An arginine projects from a helix of the target, a Mor transcription activator domain-containing protein, into the face of the nanobody designed against it. Every structure and outcome here is computed rather than measured, and each effect rests on how a structure prediction model rates the interface.

Target sequence: MNIQTPAARSTDPIGSHLAADEINEDGSRHVQQALVAGYLEDAYKRGVIKRHRGVTSRELAAMYGEDRYMIARRLPELVTAKRAVQGPKEETRKCDISGRQCREWWPSERVMDLIDKGEA

Starting nanobody: EVQLQASGGGLVQPGGSLRLSCAASGITVSTVFMSWYRQAPGKQREVVATITMGGSTFYQDSVEGRFTISRDMAKNTVYLQMNSLKPEDTAVYFCNALDPSRGFREYWGQGTQVTVSS

Co-folded model of the target and the binder:
Amino acid sequence: MNIQTPAARSTDPIGSHLAADEINEDGSRHVQQALVAGYLEDAYKRGVIKRHRGVTSRELAAMYGEDRYMIARRLPELVTAKRAVQGPKEETRKCDISGRQCREWWPSERVMDLIDKGEA
Amino acid sequence: EVQLQASGGGLVQPGGSLRLSCAASGITVSTVFMSWYRQAPGKQREVVATITMGGSTFYQDSVEGRFTISRDMAKNTVYLQMNSLKPEDTAVYFCNALDPSRGFREYWGQGTQVTVSS
């Protein structure tokens, strides 16, 4: 039995391939951003994060059993979206995980205000 | 089935001490966040102390230096040692477990009453 292979279309597969990959990556990033925002909120609710003492990315990852590289990539994105706050460049703290001076992260001011008022 | 059994509450004078216990079954205390919450009459429930999966401890500002959270892996139990108790510490205390690996699923124990009377 002979099976003939149809001719490949050069324009369709390339365009479809790139679009699918980009949609997949954006979807995963969006889900991961929501997850990391949830970690920051929960950490504040539980007193792990305080207004005067945030968490480093390595500390947050270790506390929640999460991939540290994912946490590190998502945190700056949340700051750009105003869903998290990063401490000033000059105000670092010794990270409990790495032993190095690291910047700290918080949930947004709005989220902290809501939690403090018992509304979140 | 996860169960958290809190005990050790009671009546104590200001300056006194109590130790609360939270015996866990159906989970291992080192694989979840364990927290103590308290709720005074007419107030919202608030977190008092947390011990993370890795053993780091965190406290509400008003109890830091007076309260100590700890765990005993062999007994699968979490403790809250409360020293220098004040009337403001009067509340029902609840043990809580949070599993971050399962969508932040929470488990609550029944409360144990702590009363600090002058």

Numbering is sequential along each chain and follows no antibody scheme. The arginine is target Arg46, and the site also takes in target Met63, Tyr64 and the helical stretch from Leu35 to Asp42. Each round mutates the nanobody and compares the result with the parent sequence, the best design so far.

## Round 1

What happens when Phe33 to Glu in CDR1 is combined with Phe58 to Tyr in CDR2?

Prediction: The variant ranks far lower and cannot be reliably placed on the target. In the parent sequence, Phe33 rests against target Met63 and Tyr64, and Phe58 against target Val48 and Met63. A charge and a hydroxyl may be costly on this largely nonpolar patch, but their effects cannot be separated.

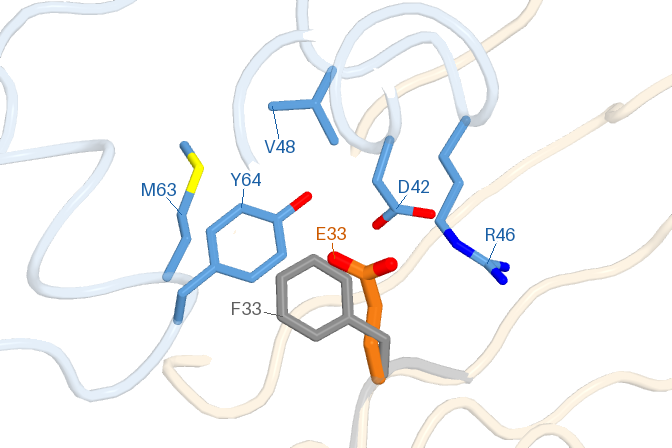
Phe33 to Glu, laid onto the parent's pose near target Arg46, Met63 and Tyr64, with the old side chain gray, the new one orange and target residues blue. Dashes in these pictures mark polar contacts in a single prediction; the text goes by what most predictions agree on, which may be fewer bonds.

## Round 2

How does Phe104 to Tyr in CDR3 fare?

Prediction: It ranks far lower. The original ring lies across target Leu35, Gly38 and Tyr39, whereas the tyrosine variant has no dependable pose. Only a hydroxyl is added, which suggests that a polar tip suits this stretch of helix poorly.

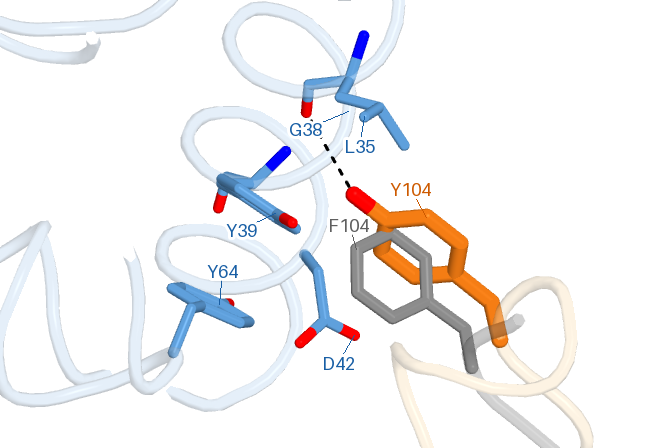
Phe104 to Tyr beside target Leu35, Gly38 and Tyr39.

## Round 3

What comes of pairing Phe58 to Tyr with Leu98 to Ile in CDR3?

Prediction: The pair ranks far lower, with its placement uncertain. Binder Leu98 normally touches target Asp42 and Arg46, and isoleucine, branching nearer the backbone, may fill that space differently. Phe58 to Tyr has now appeared in two large drops, but never alone, so its share is unknown.

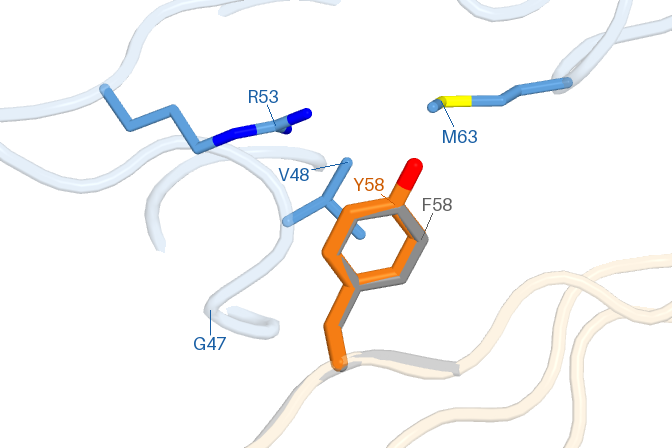
Phe58 to Tyr, overlaid on the parent's pose near target Val48 and Met63.

## Round 4

Where does Glu106 to Asn in CDR3 leave the design?

Prediction: Far lower in the ranking. The glutamate forms a salt bridge with target Arg46, and with asparagine no convincing complex emerges. Asparagine is shorter and neutral, so loss of the charge pairing is a likely cause.

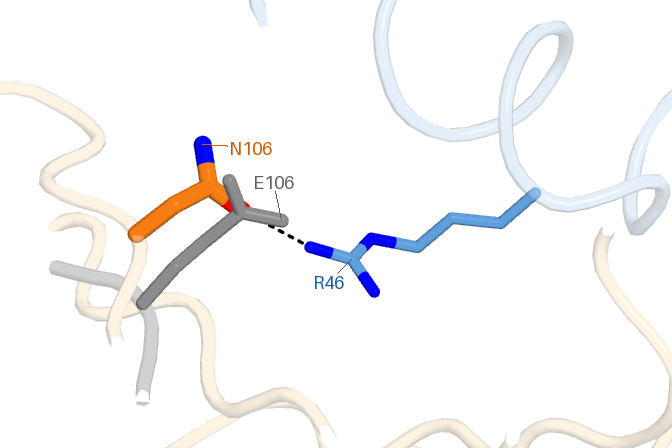
Glu106 to Asn with target Arg46.

## Round 5

What does Phe104 to Gln do?

Prediction: This mutation ranks lower, and its contacts are too uncertain to describe. A flexible amide is probably a poor substitute for the flat ring covering target Leu35, Gly38 and Tyr39.

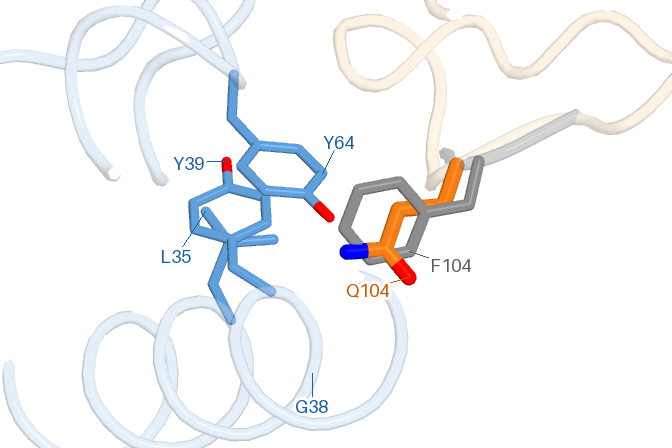
Phe104 to Gln near target Leu35, Gly38 and Tyr39.

## Round 6

And what about Phe104 to Asn?

Prediction: Asparagine ranks far lower than the parent sequence, again without a trustworthy pose. It is polar like glutamine but a carbon shorter, so it could presumably cover even less of the target helix.

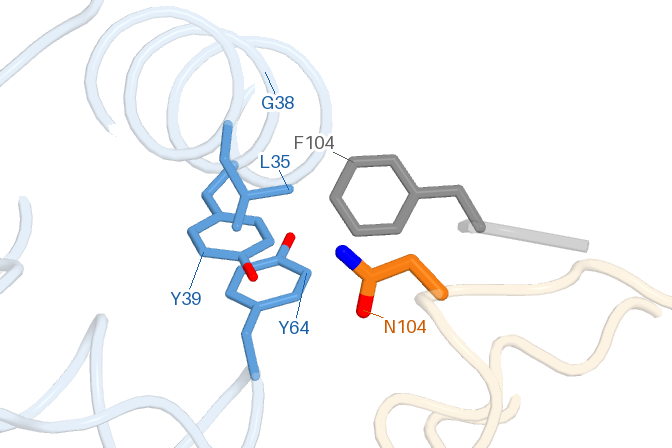
Phe104 to Asn alongside target Leu35, Gly38 and Tyr39.

## Round 7

How does the design respond to Phe33 to Tyr?

Prediction: It ranks far lower. The phenylalanine's packing against target Met63 and Tyr64 gives way to an unsettled interface. Since this mutation comes alone, it suggests that the added hydroxyl lacks either room or a hydrogen-bond partner.

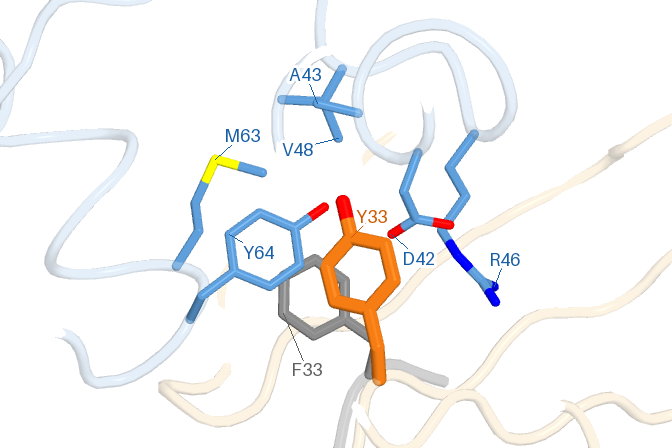
Phe33 to Tyr among target Asp42, Arg46, Met63 and Tyr64.

## Round 8

What is the effect of Glu106 to Pro?

Prediction: The result ranks far lower, with no clear binding geometry. Proline cannot replace the salt bridge to target Arg46, and it also constrains the backbone. The lost charge, shared with the asparagine variant, may be explanation enough.

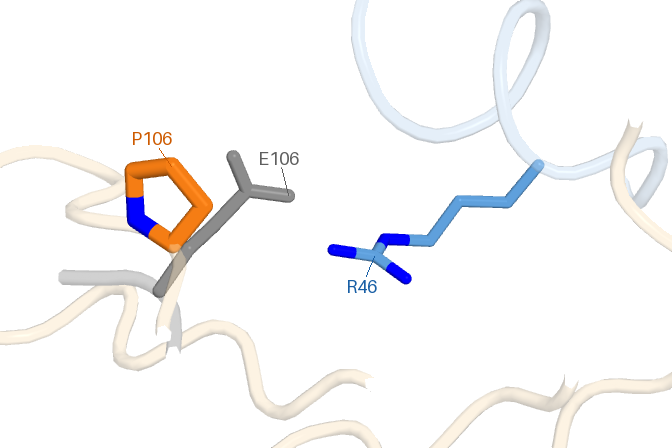
Glu106 to Pro with target Arg46.

## Round 9

How does Leu98 to Phe compare with the parent sequence?

Prediction: It ranks far higher and is carried forward. Like the leucine, the phenylalanine meets target Asp42 and Arg46, while binder Tyr37 in the framework loses its hydrogen bond to that arginine. The contacts alone do not explain the gain, though a broad aromatic ring may fit better against arginine's flat, positively charged end.

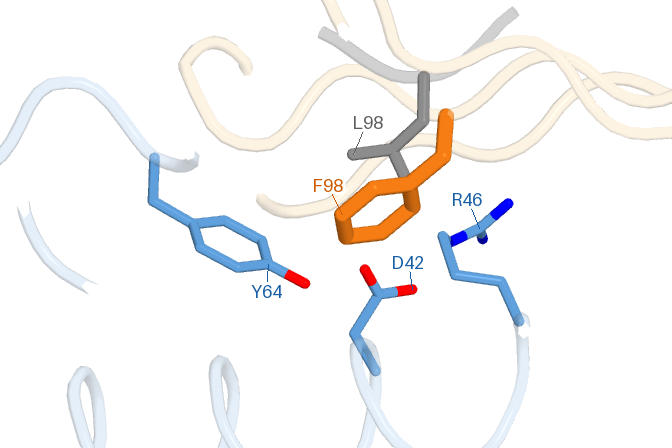
Leu98 to Phe beside target Asp42, Arg46 and Tyr64.

## Round 10

With Phe98 in the nanobody, what follows from Gly54 to Ile in CDR2?

Prediction: The design ranks higher and becomes the parent sequence. Glycine has no consistent contact with the target, whereas isoleucine reaches target Ala62 and Met63. Binder Thr52 also regains the contact with target Met63 seen at the start. A side chain here probably helps by extending the covered surface.

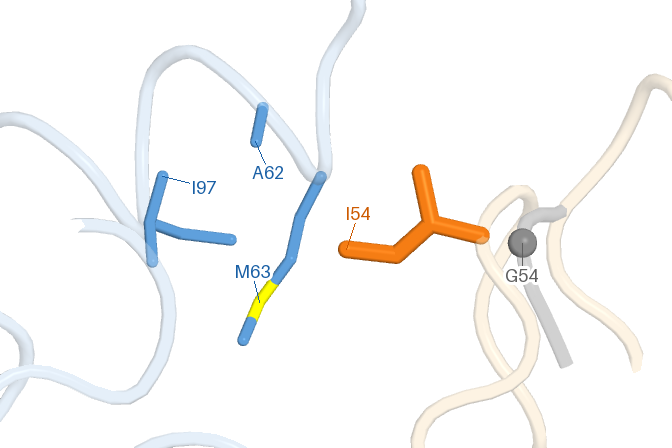
Gly54 to Ile near target Ala62, Met63 and Ile97.

## Round 11

What difference does Phe58 to His make?

Prediction: Histidine ranks lower. It still touches target Val48 but loses target Met63, and a new salt bridge between binder Glu64 and target Lys50 does not compensate. The smaller, more polar ring seems less able to span the two nonpolar side chains.

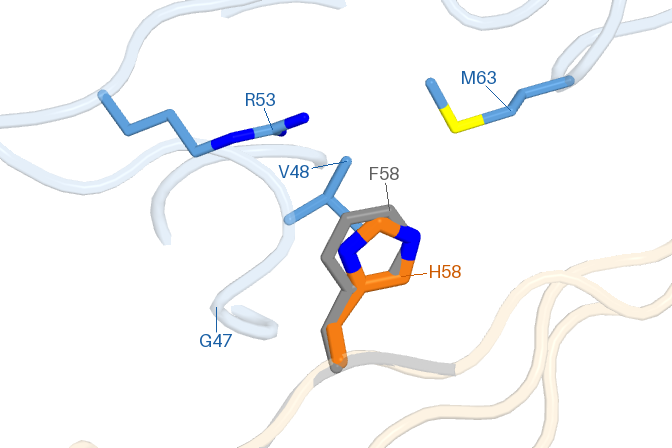
Phe58 to His with target Val48 and Met63.

## Round 12

How do Phe33 to Gln and, in CDR2, Met53 to Phe fare together?

Prediction: Together they rank far lower, and the nanobody's position is left in doubt. In the parent sequence, Phe33 now contacts target Arg46, Met63 and Tyr64, and Met53 leans on that same tyrosine. Added polarity at the first position or rigid bulk at the second could be responsible.

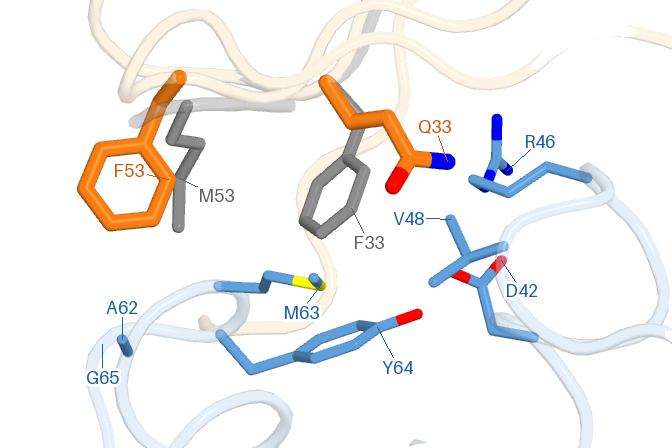
Phe33 to Gln and Met53 to Phe, superimposed on the parent's pose near target Arg46, Met63 and Tyr64.

## Round 13

What happens with Thr52 to Met in CDR2?

Prediction: This variant ranks far lower. Threonine sits against target Met63, but methionine yields no credible pose. The longer side chain may crowd a spot where the loop already lies close to the target.

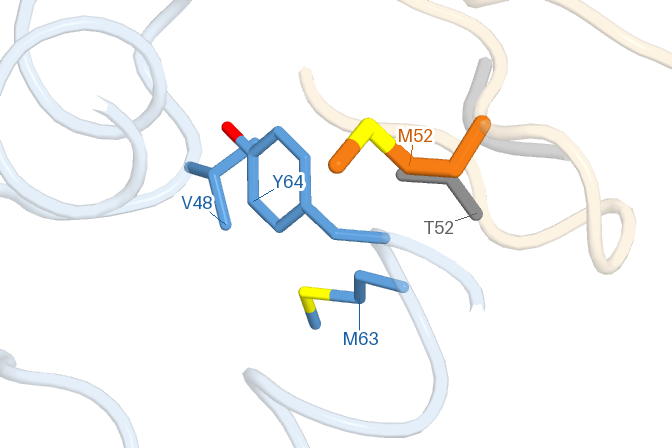
Thr52 to Met beside target Val48, Met63 and Tyr64.

## Round 14

Where does the combination of Phe33 to Met and Ile54 to Asn rank?

Prediction: Higher, and both mutations join the parent sequence. Binder Met33 keeps the contacts with target Arg46 and Tyr64 but gives up target Met63, while binder Asn54 touches target Ala62 and Met63 just as isoleucine does. Binder Met53 now packs against target Met63, and their backbones form a hydrogen bond. Binder Pro100 loses contact with target Tyr64.

A flexible methionine in place of the ring may let CDR2 settle closer, or the asparagine may favor a different loop shape. Neither mutation can be credited alone.

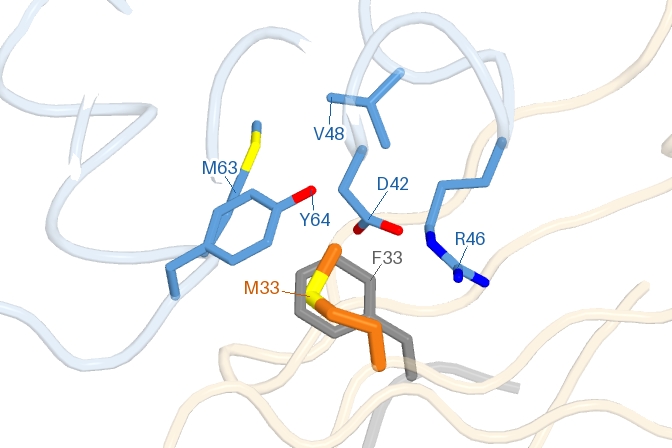
Phe33 to Met among target Arg46, Met63 and Tyr64.

## Round 15

What does Phe104 to Trp bring?

Prediction: The ranking is about level, and the parent sequence keeps phenylalanine. Tryptophan covers the same target Leu35, Gly38 and Tyr39, although binder Phe98 loses contact with target Arg46. Glycine leaves an open patch on a helix, and this one appears to accept either largely nonpolar ring more readily than an amide or a hydroxyl-tipped ring.

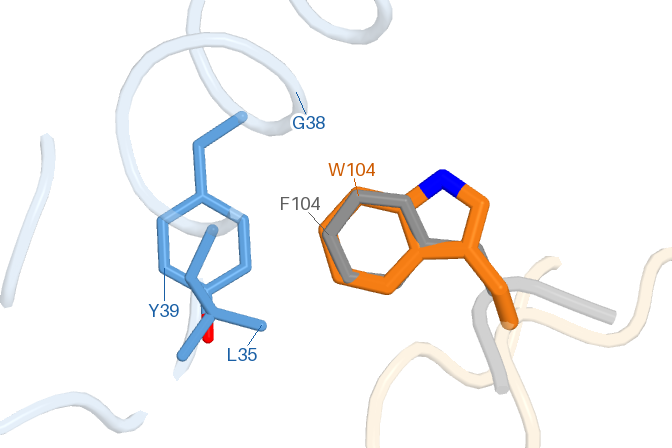
Phe104 to Trp near target Leu35, Gly38 and Tyr39.

## Round 16

How does Glu106 to Phe turn out?

Prediction: It ranks far lower. The salt bridge disappears, the new ring only grazes target Asp42 and Arg46, and binder Phe98 no longer lies against the arginine. Asparagine, proline and phenylalanine have little in common beyond being neutral, which points to the negative charge as what matters here.

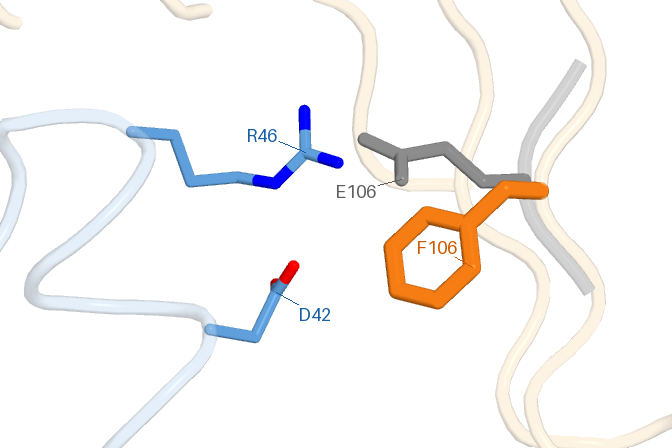
Glu106 to Phe with target Asp42 and Arg46.

## Round 17

What results from Met33 to Phe together with Asn54 to Ser?

Prediction: The design ranks far lower. Binder Phe33 contacts target Met63 and Tyr64, where methionine meets target Arg46 and Tyr64, and binder Pro100 returns to that tyrosine. The small serine scarcely reaches target Ala62 and Met63, and binder Met53 loses both its packing and its backbone hydrogen bond with target Met63. This supports a role for the close fit of CDR2, without showing which mutation disturbs it.

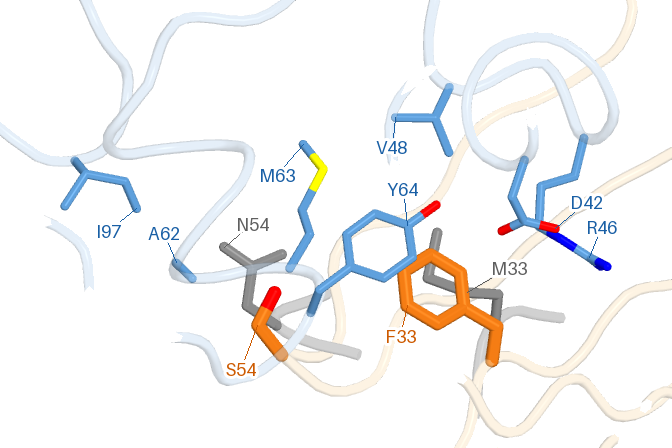
Met33 to Phe and Asn54 to Ser near target Arg46, Ala62, Met63 and Tyr64.

## Round 18

How does the nanobody take Met53 to Arg plus Phe58 to Leu?

Prediction: The pair ranks far lower and gives no reliable complex. Arginine brings a charge to where methionine lies on target Met63 and Tyr64, and leucine removes the ring spanning target Val48 and Met63. Either could upset the packing around the target's methionine.

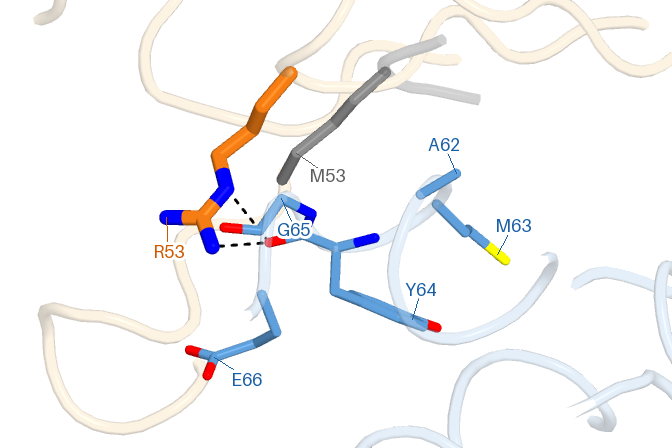
Met53 to Arg beside target Ala62, Met63 and Tyr64.

## Round 19

What do Thr50 to Glu and Ser56 to Met, both in CDR2, produce?

Prediction: A variant that ranks far lower, with its pose unresolved. Binder Thr50 rests against target Arg46 and hydrogen-bonds to its backbone, while binder Ser56 only brushes target Met63. Glutamate can pair with arginine, but it is longer than threonine and lacks its hydroxyl, so it may not fit here. The added bulk of methionine could also contribute.

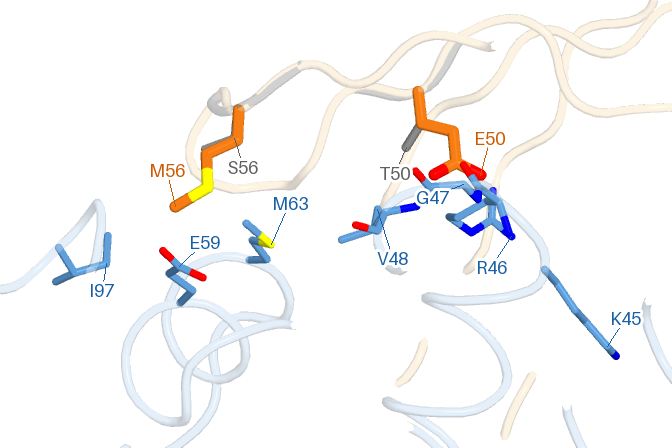
Thr50 to Glu and Ser56 to Met, laid onto the parent's pose near target Arg46, Val48 and Met63.

## What does this target want from a binder?

The best design overall comes from round 14 and carries Phe33 to Met, Gly54 to Asn and Leu98 to Phe. It ranks far higher than the starting nanobody, and its interface is predicted with confidence.

Final nanobody: EVQLQASGGGLVQPGGSLRLSCAASGITVSTVMMSWYRQAPGKQREVVATITMNGSTFYQDSVEGRFTISRDMAKNTVYLQMNSLKPEDTAVYFCNAFDPSRGFREYWGQGTQVTVSS

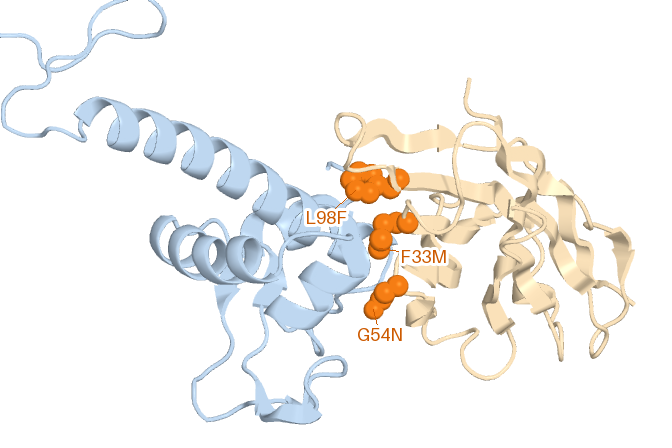
The whole final complex, with the target pale blue, the binder pale orange and side chains that differ from the start as orange spheres.

The predictions favor a binder that surrounds target Arg46 with both polar and nonpolar partners. In the nanobody, Glu106 supplies the negative charge, Ser35, Thr50 and Asn96 supply hydrogen bonds, and Met33, Val47 and Phe98 provide packing. The aromatic ring at binder position 98 gives the largest gain from a single mutation.

Around target Ala62, Met63 and Tyr64, they favor a closely fitting CDR2, with a compact Thr52, a backbone hydrogen bond from Met53, and enough side chain at position 54 to reach the target, as isoleucine and asparagine have. Binder Phe58 links target Met63 to Val48, and binder position 33 appears to prefer a nonpolar residue, with methionine ranking best in company with binder Asn54. Over target Gly38, binder position 104 does best with phenylalanine or tryptophan. Binder Tyr59 and Asp61 make polar contacts with target Lys50, though their importance is untested.

The predictions argue against neutralizing binder position 106, lengthening position 52, or putting polar groups on the packing residues at 33, 58 and 104. At 33 and 104, even the single hydroxyl of tyrosine is enough to make a design rank far lower.